# Fitting an antibody to a polar helical surface

A surface rich in charged and amide side chains poses a chemical problem: a binder must compensate for the water it displaces while reaching the small nonpolar patches in between. Here an antibody Fv faced such a site on a Nif11 domain-containing protein from Sorangium.

Target: MTSKKSEAELIGRAVVDSSFRQQLLADPERTIEAEGYDVGAETLQRIRDAATSTPEAVDAAISAAAREGGVGM

Starting antibody: VH: EVTLKESGPALVKPTQTLTLTCTFSGFSSFEDLGGVGWIRQPPGKALEWLANIFYDDEIYYNPSLKNRLTISKDTSKNQVVLTMTNMDPVDTATYYCARVAYSVFSVWGQGTMVTVSS VL: DIQMTQSPSSLSASVGDRVTITCLASEDIYNYLAWYQQKPGKAPKLLIYAASTLQSGVPSRFSGSGSGTDYTLTISSLQPEDFATYYCQQRYSTPLTFGGGTKVEIK

Backbone model:
Amino acid sequence: MTSKKSEAELIGRAVVDSSFRQQLLADPERTIEAEGYDVGAETLQRIRDAATSTPEAVDAAISAAAREGGVGM
Amino acid sequence: EVTLKESGPALVKPTQTLTLTCTFSGFSSFEDLGGVGWIRQPPGKALEWLANIFYDDEIYYNPSLKNRLTISKDTSKNQVVLTMTNMDPVDTATYYCARVAYSVFSVWGQGTMVTVSS
Amino acid sequence: DIQMTQSPSSLSASVGDRVTITCLASEDIYNYLAWYQQKPGKAPKLLIYAASTLQSGVPSRFSGSGSGTDYTLTISSLQPEDFATYYCQQRYSTPLTFGGGTKVEIK
Repeated sequence: MTSKKSEAELIGRAVVDSSFRQQLLADPERTIEAEGYDVGAETLQRIRDAATSTPEAVDAAISAAAREGGVGM
Repeated sequence: EVTLKESGPALVKPTQTLTLTCTFSGFSSFEDLGGVGWIRQPPGKALEWLANIFYDDEIYYNPSLKNRLTISKDTSKNQVVLTMTNMDPVDTATYYCARVAYSVFSVWGQGTMVTVSS
Repeated sequence: DIQMTQSPSSLSASVGDRVTITCLASEDIYNYLAWYQQKPGKAPKLLIYAASTLQSGVPSRFSGSGSGTDYTLTISSLQPEDFATYYCQQRYSTPLTFGGGTKVEIK
């Protein structure tokens, strides 16, 4: 049985991979389980919270964070 | 699994207010559902998005209908309610509620036909 | 507002045919596109989101492609249960908007 991937790995991937981000935000629990991530309740809640925004707003926030030195949302 | 079902009147007179209720089941909380959106479809025509409401009270309205729409939730009843004021015959349509997350409508109710006639 | 132009509005095809439906956005939607199938008298069913990601339980004969403003739904070998109307939807910004639909009919 292989170790699950970390939630830090999940967050890093979601920031840079738009296709993965779309899957994750559209169906968080299924995507986390299918991809084999170990995710705490607080991080799952942050993912759910992001899914209530439009993709335009999420993409803008990611772009703004990258310009300011990568502060996570 | 997850199901949604629309309920409301089949017939509404012009100028009246339409109230539609979406009842959902198959999950433990509205947080797990995420959000509910409303979409309508006039007979033989394309789909039109109306509004979304999320578990954290984030609300989005179609701006062309914003002055006529109000969406709210009742988490104790597993319901979302949409009201639409000043109904007109052009608003005749099938009204759907659907589970929404990140602007994806993943599970739809069966729809309810609303006829607006003078 | 982002308009979605879908073509063709209808087509006739035989079981086993390859079917291609196109959807043009009035501006870039960055692969935030979904495809829905709707059979007469039924609710729409999500097929594809993120332009190319198949929803769970959707047959592999359905595929989505495209980028920018140009997107395509392909059915590789049409089956009897695929005769329906197909809608695209941009998911990028509000108002969320749908294409006019493509009715796929039996030839």

Structures and the effects of replacements were all computed, not measured. HC and LC mark the antibody's heavy and light chains, each numbered sequentially; residues without a chain label belong to the target. Each candidate was built from and compared with the baseline, the best design so far.

## 1. LC Y92->H

Incorporating LC Y92->H was predicted to reduce affinity sharply. This CDR-L3 tyrosine had rested against P55 and E56, with a backbone hydrogen bond to E56. The smaller, more polar histidine may have covered the proline poorly, but no reliable pose emerged to show this.

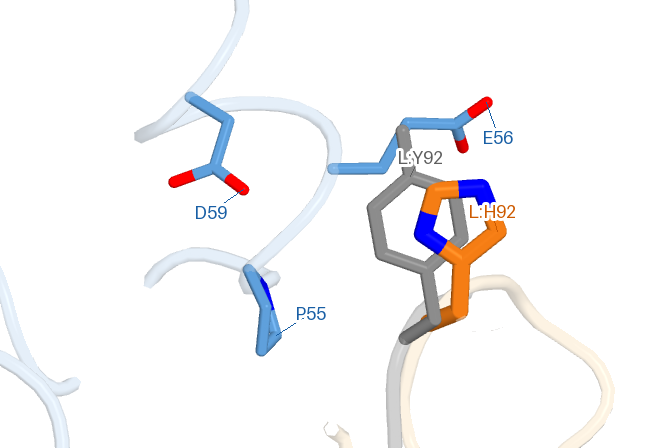
LC Y92->H overlaid on the baseline pose near P55, E56 and D59, with the old side chain gray, the new one orange and target residues blue. Dashes in these pictures mark polar contacts in a single prediction; the description keeps to bonds found in a majority of the models.

## 2. HC F54->D

Variant HC F54->D was classed as affinity-lowering in the prediction. Both side chains contacted T52 from CDR-H2, but aspartate probably paid a price for bringing a charge where a nonpolar ring had been.

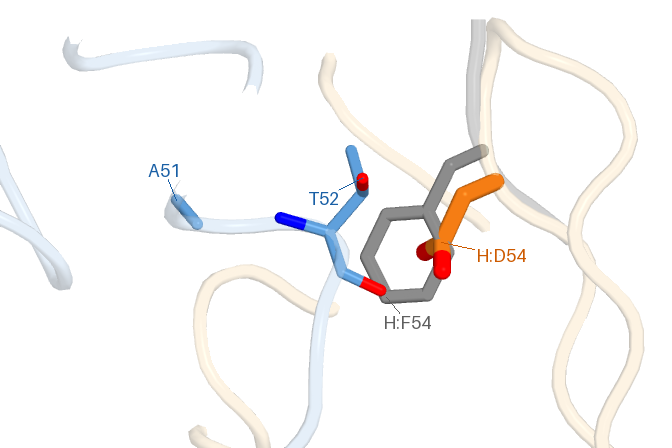
HC F54->D near A51 and T52.

## 3. HC Y102->L

The HC Y102->L variant's predicted affinity decreased greatly. From CDR-H3, tyrosine had touched Q22, L25, A51, P55 and V58, its backbone hydrogen-bonding to that of A51. The candidate could not be placed confidently, suggesting that leucine failed to span this largely nonpolar patch.

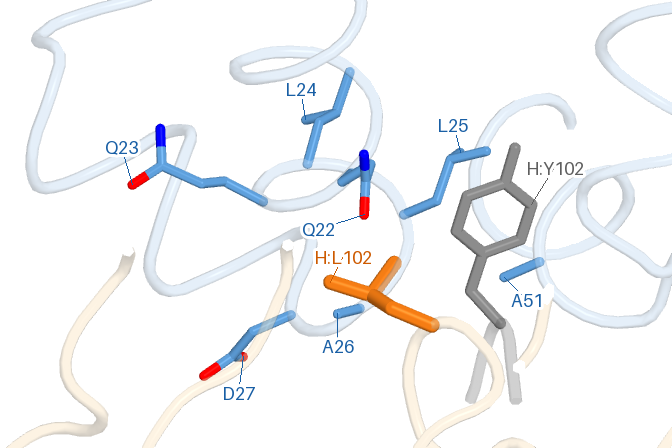
HC Y102->L overlaid on the baseline pose near Q22, L25 and A51.

## 4. HC Y60->S, LC S56->D, LC R91->V

For the variant with HC Y60->S, LC S56->D and LC R91->V, modelled affinity held steady. HC S60 gave up a hydrogen bond to the T52 backbone and contact with T54, while LC V91 lost a hydrogen bond to Q22. A new salt bridge from LC D56 to R30 may have compensated. The starting design remained the baseline.

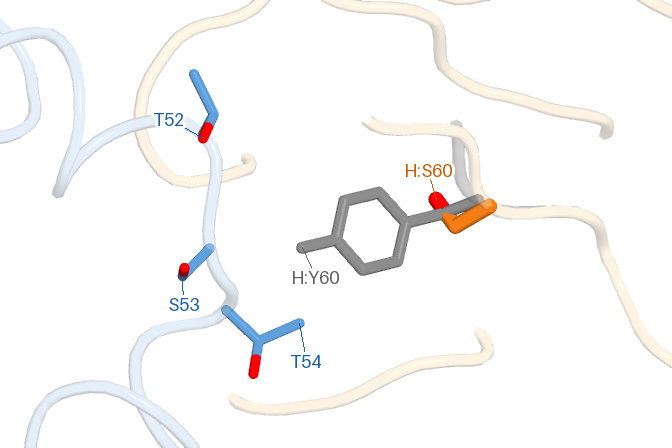
HC Y60->S near T52, S53 and T54.

## 5. HC D56->Y, LC S93->M

Introduced together, HC D56->Y and LC S93->M compromised predicted affinity. The tyrosine leaned on D49, abandoning aspartate's packing and hydrogen bond with T52, although HC E58 gained a bond there. LC M93 still touched E56. The shift in CDR-H2 was a plausible cause, but neither replacement was isolated.

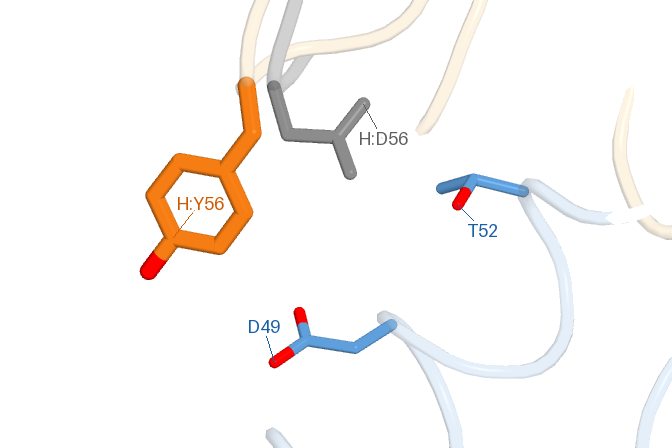
HC D56->Y near D49 and T52.

## 6. HC Y55->Q

Incorporating HC Y55->Q left expected affinity about the same, and it was not kept. Tyrosine had hydrogen-bonded to Q45 and D49 and lain against R48 and T52. Glutamine preserved a bond to D49 and contact with T52, which apparently sufficed.

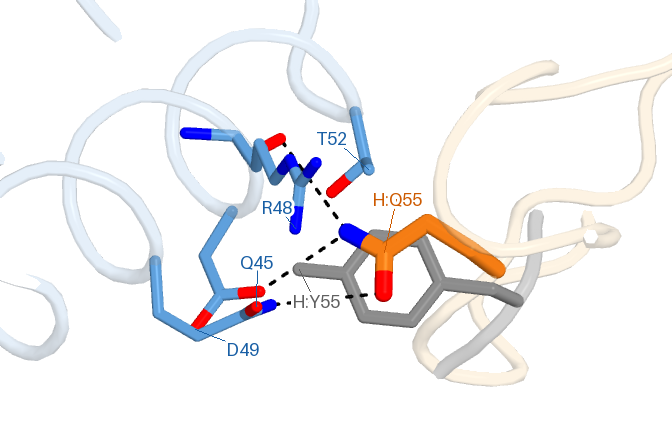
HC Y55->Q near Q45, R48, D49 and T52.

## 7. HC Y55->W, HC Y102->F

The pair HC Y55->W and HC Y102->F was computed to be strongly affinity-lowering, with no dependable pose. Tryptophan may have disrupted bonding to Q45 and D49, while phenylalanine removed the hydroxyl from the ring beside Q22 and L25. Either or both could have been responsible.

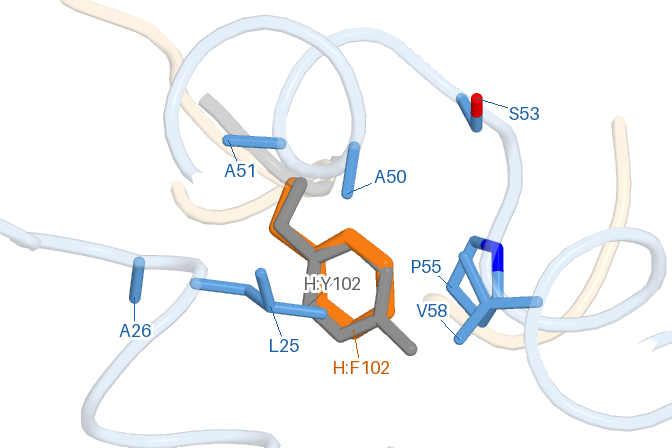
HC Y102->F near L25, A51, P55 and V58.

## 8. HC D56->N

The HC D56->N variant's predicted affinity increased, making it the baseline. Aspartate had sat close to the likewise negative D49. Asparagine presumably relieved that repulsion while retaining the packing and hydrogen bond with T52. Tyrosine in candidate 5 had also removed the charge, but had sacrificed those contacts.

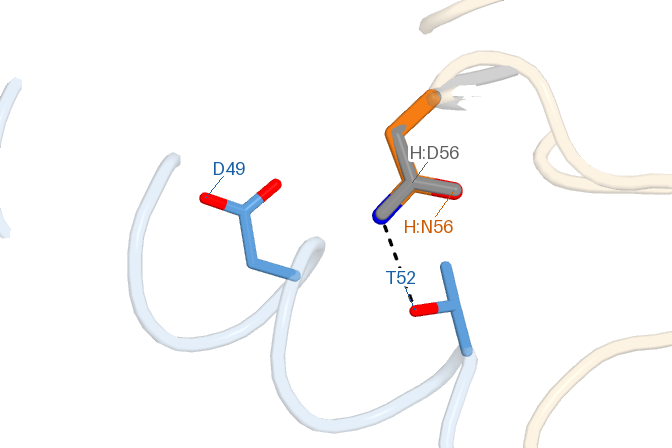
HC D56->N near D49 and T52.

## 9. LC S93->R

For LC S93->R, computed affinity held steady, so serine stayed. Arginine kept the contact with E56 and added a salt bridge. Such pairs often bring little net gain, because both charges must give up favorable interactions with water.

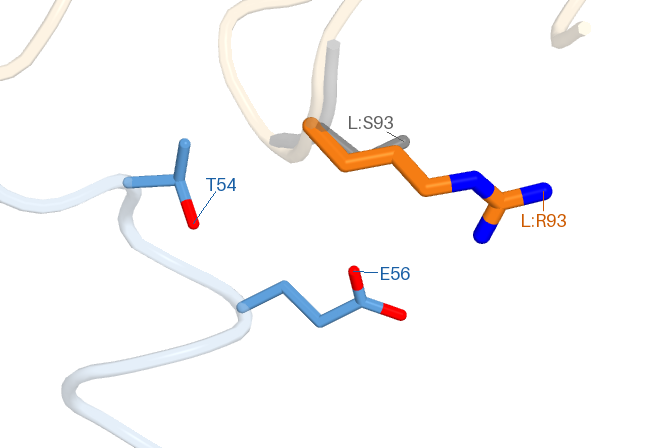
LC S93->R near T54 and E56.

## 10. HC A101->V, HC Y102->M, LC Y32->N

Introduced into the binder, HC A101->V, HC Y102->M and LC Y32->N severely compromised modelled affinity. They enlarged a side chain against A26, removed the ring spanning L25 and V58, and shortened a CDR-L1 residue bonded to D59. Without a trustworthy pose the cause stayed uncertain, though candidate 3 cast suspicion on losing HC Y102.

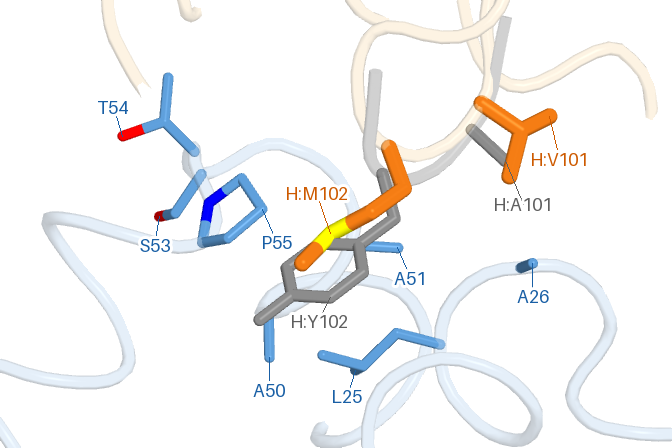
HC Y102->M and HC A101->V near L25, A26, A51 and P55.

## 11. HC S103->M, LC R91->A

Incorporating HC S103->M and LC R91->A was predicted to boost affinity, and both were carried forward. Serine had only grazed T54 and P55, whereas methionine settled against them. Alanine surrendered arginine's hydrogen bond to Q22, but the LC Y30 backbone supplied another, and LC T53 bonded to Q23. Some neighboring packing was lost, including HC A101 against A26. Shrinking one side chain may have made room for the other, although their contributions were not separated.

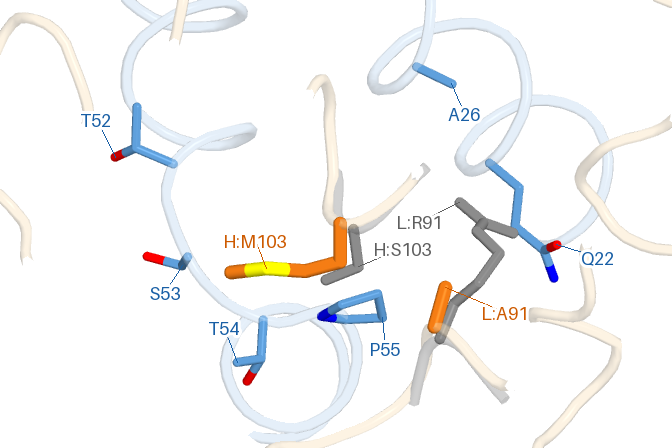
HC S103->M and LC R91->A near Q22, T54 and P55.

## 12. HC G34->I, LC Y32->N, LC Y92->L

The combination of HC G34->I, LC Y32->N and LC Y92->L was modelled as affinity-enhancing and became the baseline. Where glycine in CDR-H1 had made no lasting contact, isoleucine reached P28, R48 and A51, plausibly filling empty space. LC N32 lost D59 but kept Q22 and P55, and LC L92 preserved tyrosine's contacts with P55 and E56.

Hydrogen bonds also appeared from the HC E31 backbone to R48 and from HC R99 to the A26 backbone. The gain could be assigned only to the whole set.

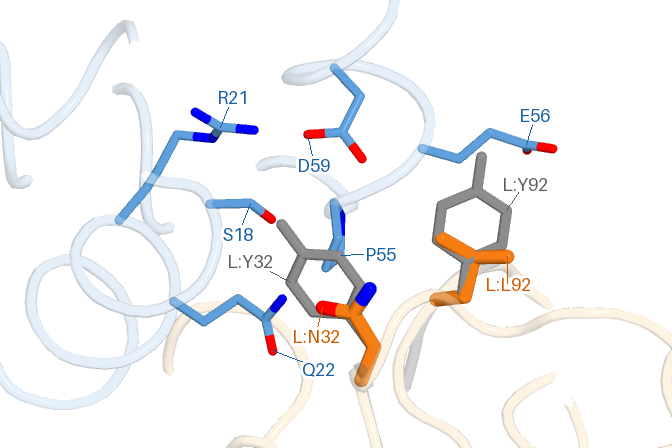
LC Y92->L and LC Y32->N near Q22, P55, E56 and D59.

## 13. HC N56->Y, LC T53->N

With HC N56->Y and LC T53->N, predicted affinity decreased steeply. The old residues had packed against and hydrogen-bonded to T52 and Q23, respectively. No convincing complex emerged, but the result echoed candidate 5, suggesting that tyrosine was too bulky at HC position 56.

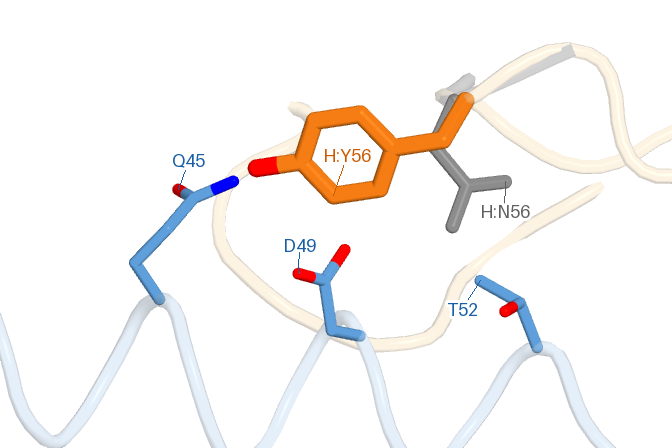
HC N56->Y overlaid on the baseline pose near Q45, D49 and T52.

## 14. HC Y55->H

For HC Y55->H, computed affinity declined greatly. Histidine sustained none of tyrosine's contacts with Q45, R48, D49 or T52, and the HC E31 bond to R48 vanished too. Flexible glutamine had reached D49 on an earlier baseline; the compact histidine ring perhaps could not.

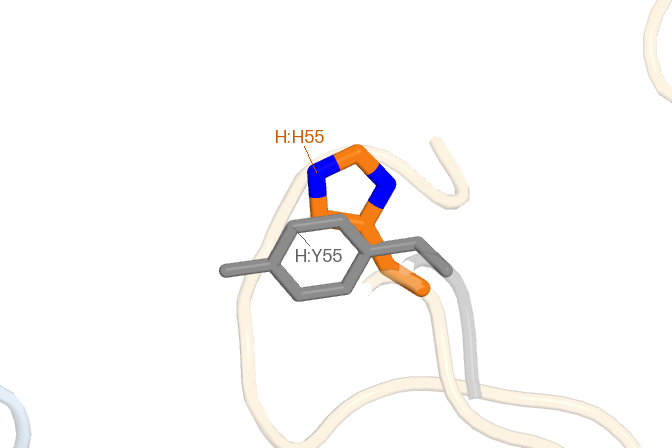
HC Y55->H with the old binder overlaid on the new pose and no target residue close enough to draw.

## 15. HC F54->Q, HC Y102->V, LC Y49->K

Introduced together, HC F54->Q, HC Y102->V and LC Y49->K gave a far lower expected affinity and no credible pose. Each removed an aromatic ring: from T52, from the patch around L25, and from Q23 and A26, respectively. Lost packing was a likely cause, though it could not be apportioned.

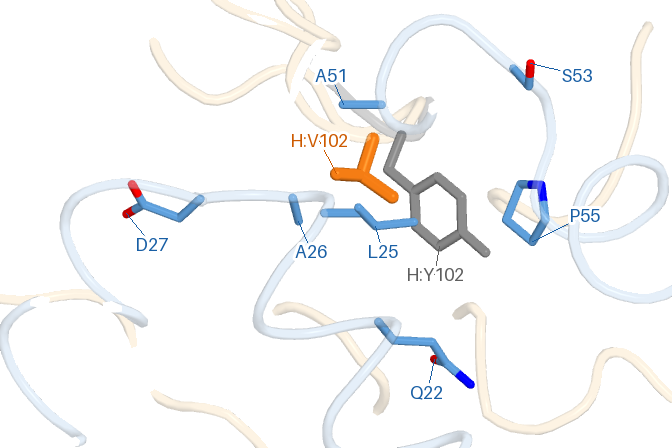
HC Y102->V overlaid on the baseline pose near Q22, L25, A26 and P55.

## 16. HC I34->M, LC T53->H, LC L92->T

Incorporating HC I34->M, LC T53->H and LC L92->T was predicted to reduce affinity. Methionine missed P28, while threonine kept its backbone bond but no longer packed against P55 and E56. The HC E31 and HC R99 hydrogen bonds also disappeared. Histidine's added bond to S19 apparently could not offset these losses.

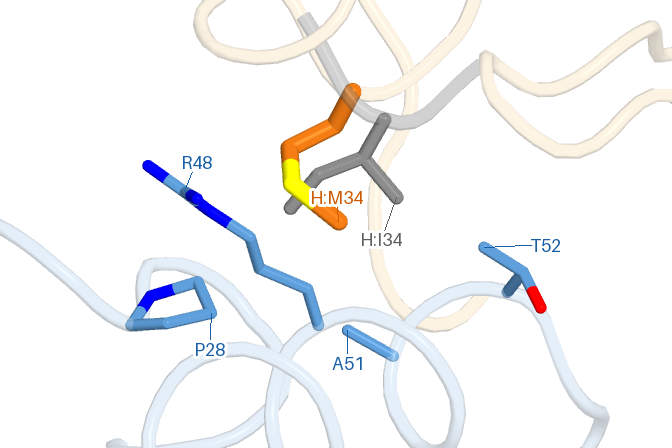
HC I34->M near P28, R48, A51 and T52.

## 17. HC E58->H, LC Y49->D, LC S93->Q

The variant with HC E58->H, LC Y49->D and LC S93->Q was computed to be affinity-preserving and was not adopted. Histidine gained a hydrogen bond to T52, the framework aspartate lost most of tyrosine's contact with Q23 and A26, and glutamine stayed against E56. Gains and losses may have cancelled.

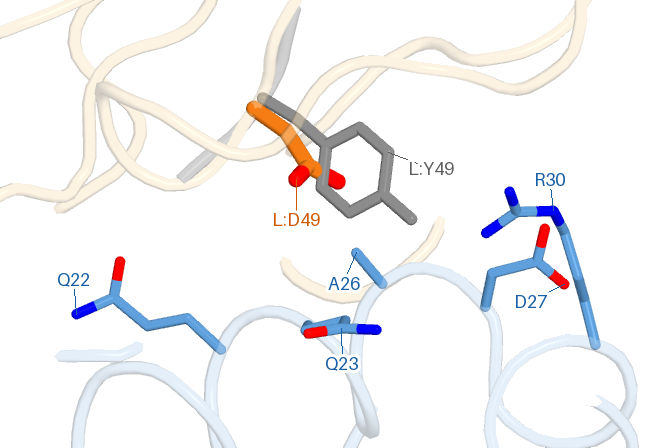
LC Y49->D near Q23, A26, D27 and R30.

## What the predictions favored

Candidate 12 was the best overall, with predicted binding far better than the start. It carried HC G34->I, HC D56->N, HC S103->M, LC Y32->N, LC R91->A and LC Y92->L.

Final antibody: VH: EVTLKESGPALVKPTQTLTLTCTFSGFSSFEDLIGVGWIRQPPGKALEWLANIFYNDEIYYNPSLKNRLTISKDTSKNQVVLTMTNMDPVDTATYYCARVAYMVFSVWGQGTMVTVSS VL: DIQMTQSPSSLSASVGDRVTITCLASEDIYNNLAWYQQKPGKAPKLLIYAASTLQSGVPSRFSGSGSGTDYTLTISSLQPEDFATYYCQQALSTPLTFGGGTKVEIK

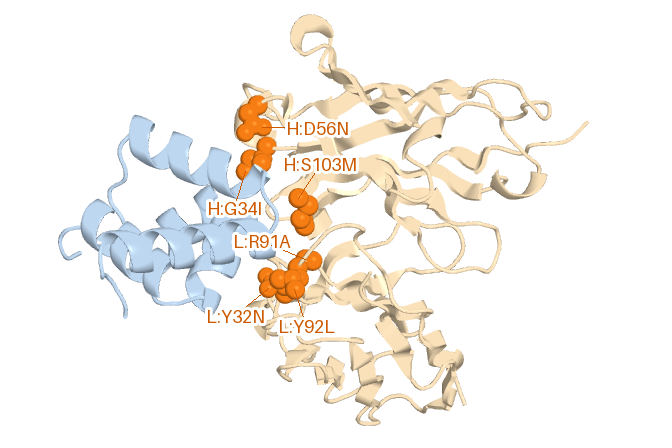
The final complex, with the target pale blue, the binder pale orange and side chains that differ from the start as orange spheres.

The predictions favored tyrosine at HC 102, across L25, P55 and V58; every candidate replacing it fared far worse, though only leucine was tested alone. In CDR-H2, they favored phenylalanine at HC 54, a hydrogen-bonding side chain able to reach D49 at HC 55, and a small neutral amide at HC 56.

Around this core, on evidence mostly from combined replacements, they preferred nonpolar packing from HC I34, HC M103 and LC L92, alongside a small LC A91. LC 93 tolerated variety, and added salt bridges brought no evident gain. The choices to avoid were aspartate at HC 54 or HC 56, histidine at HC 55 or LC 92, and probably a bulky ring at HC 56.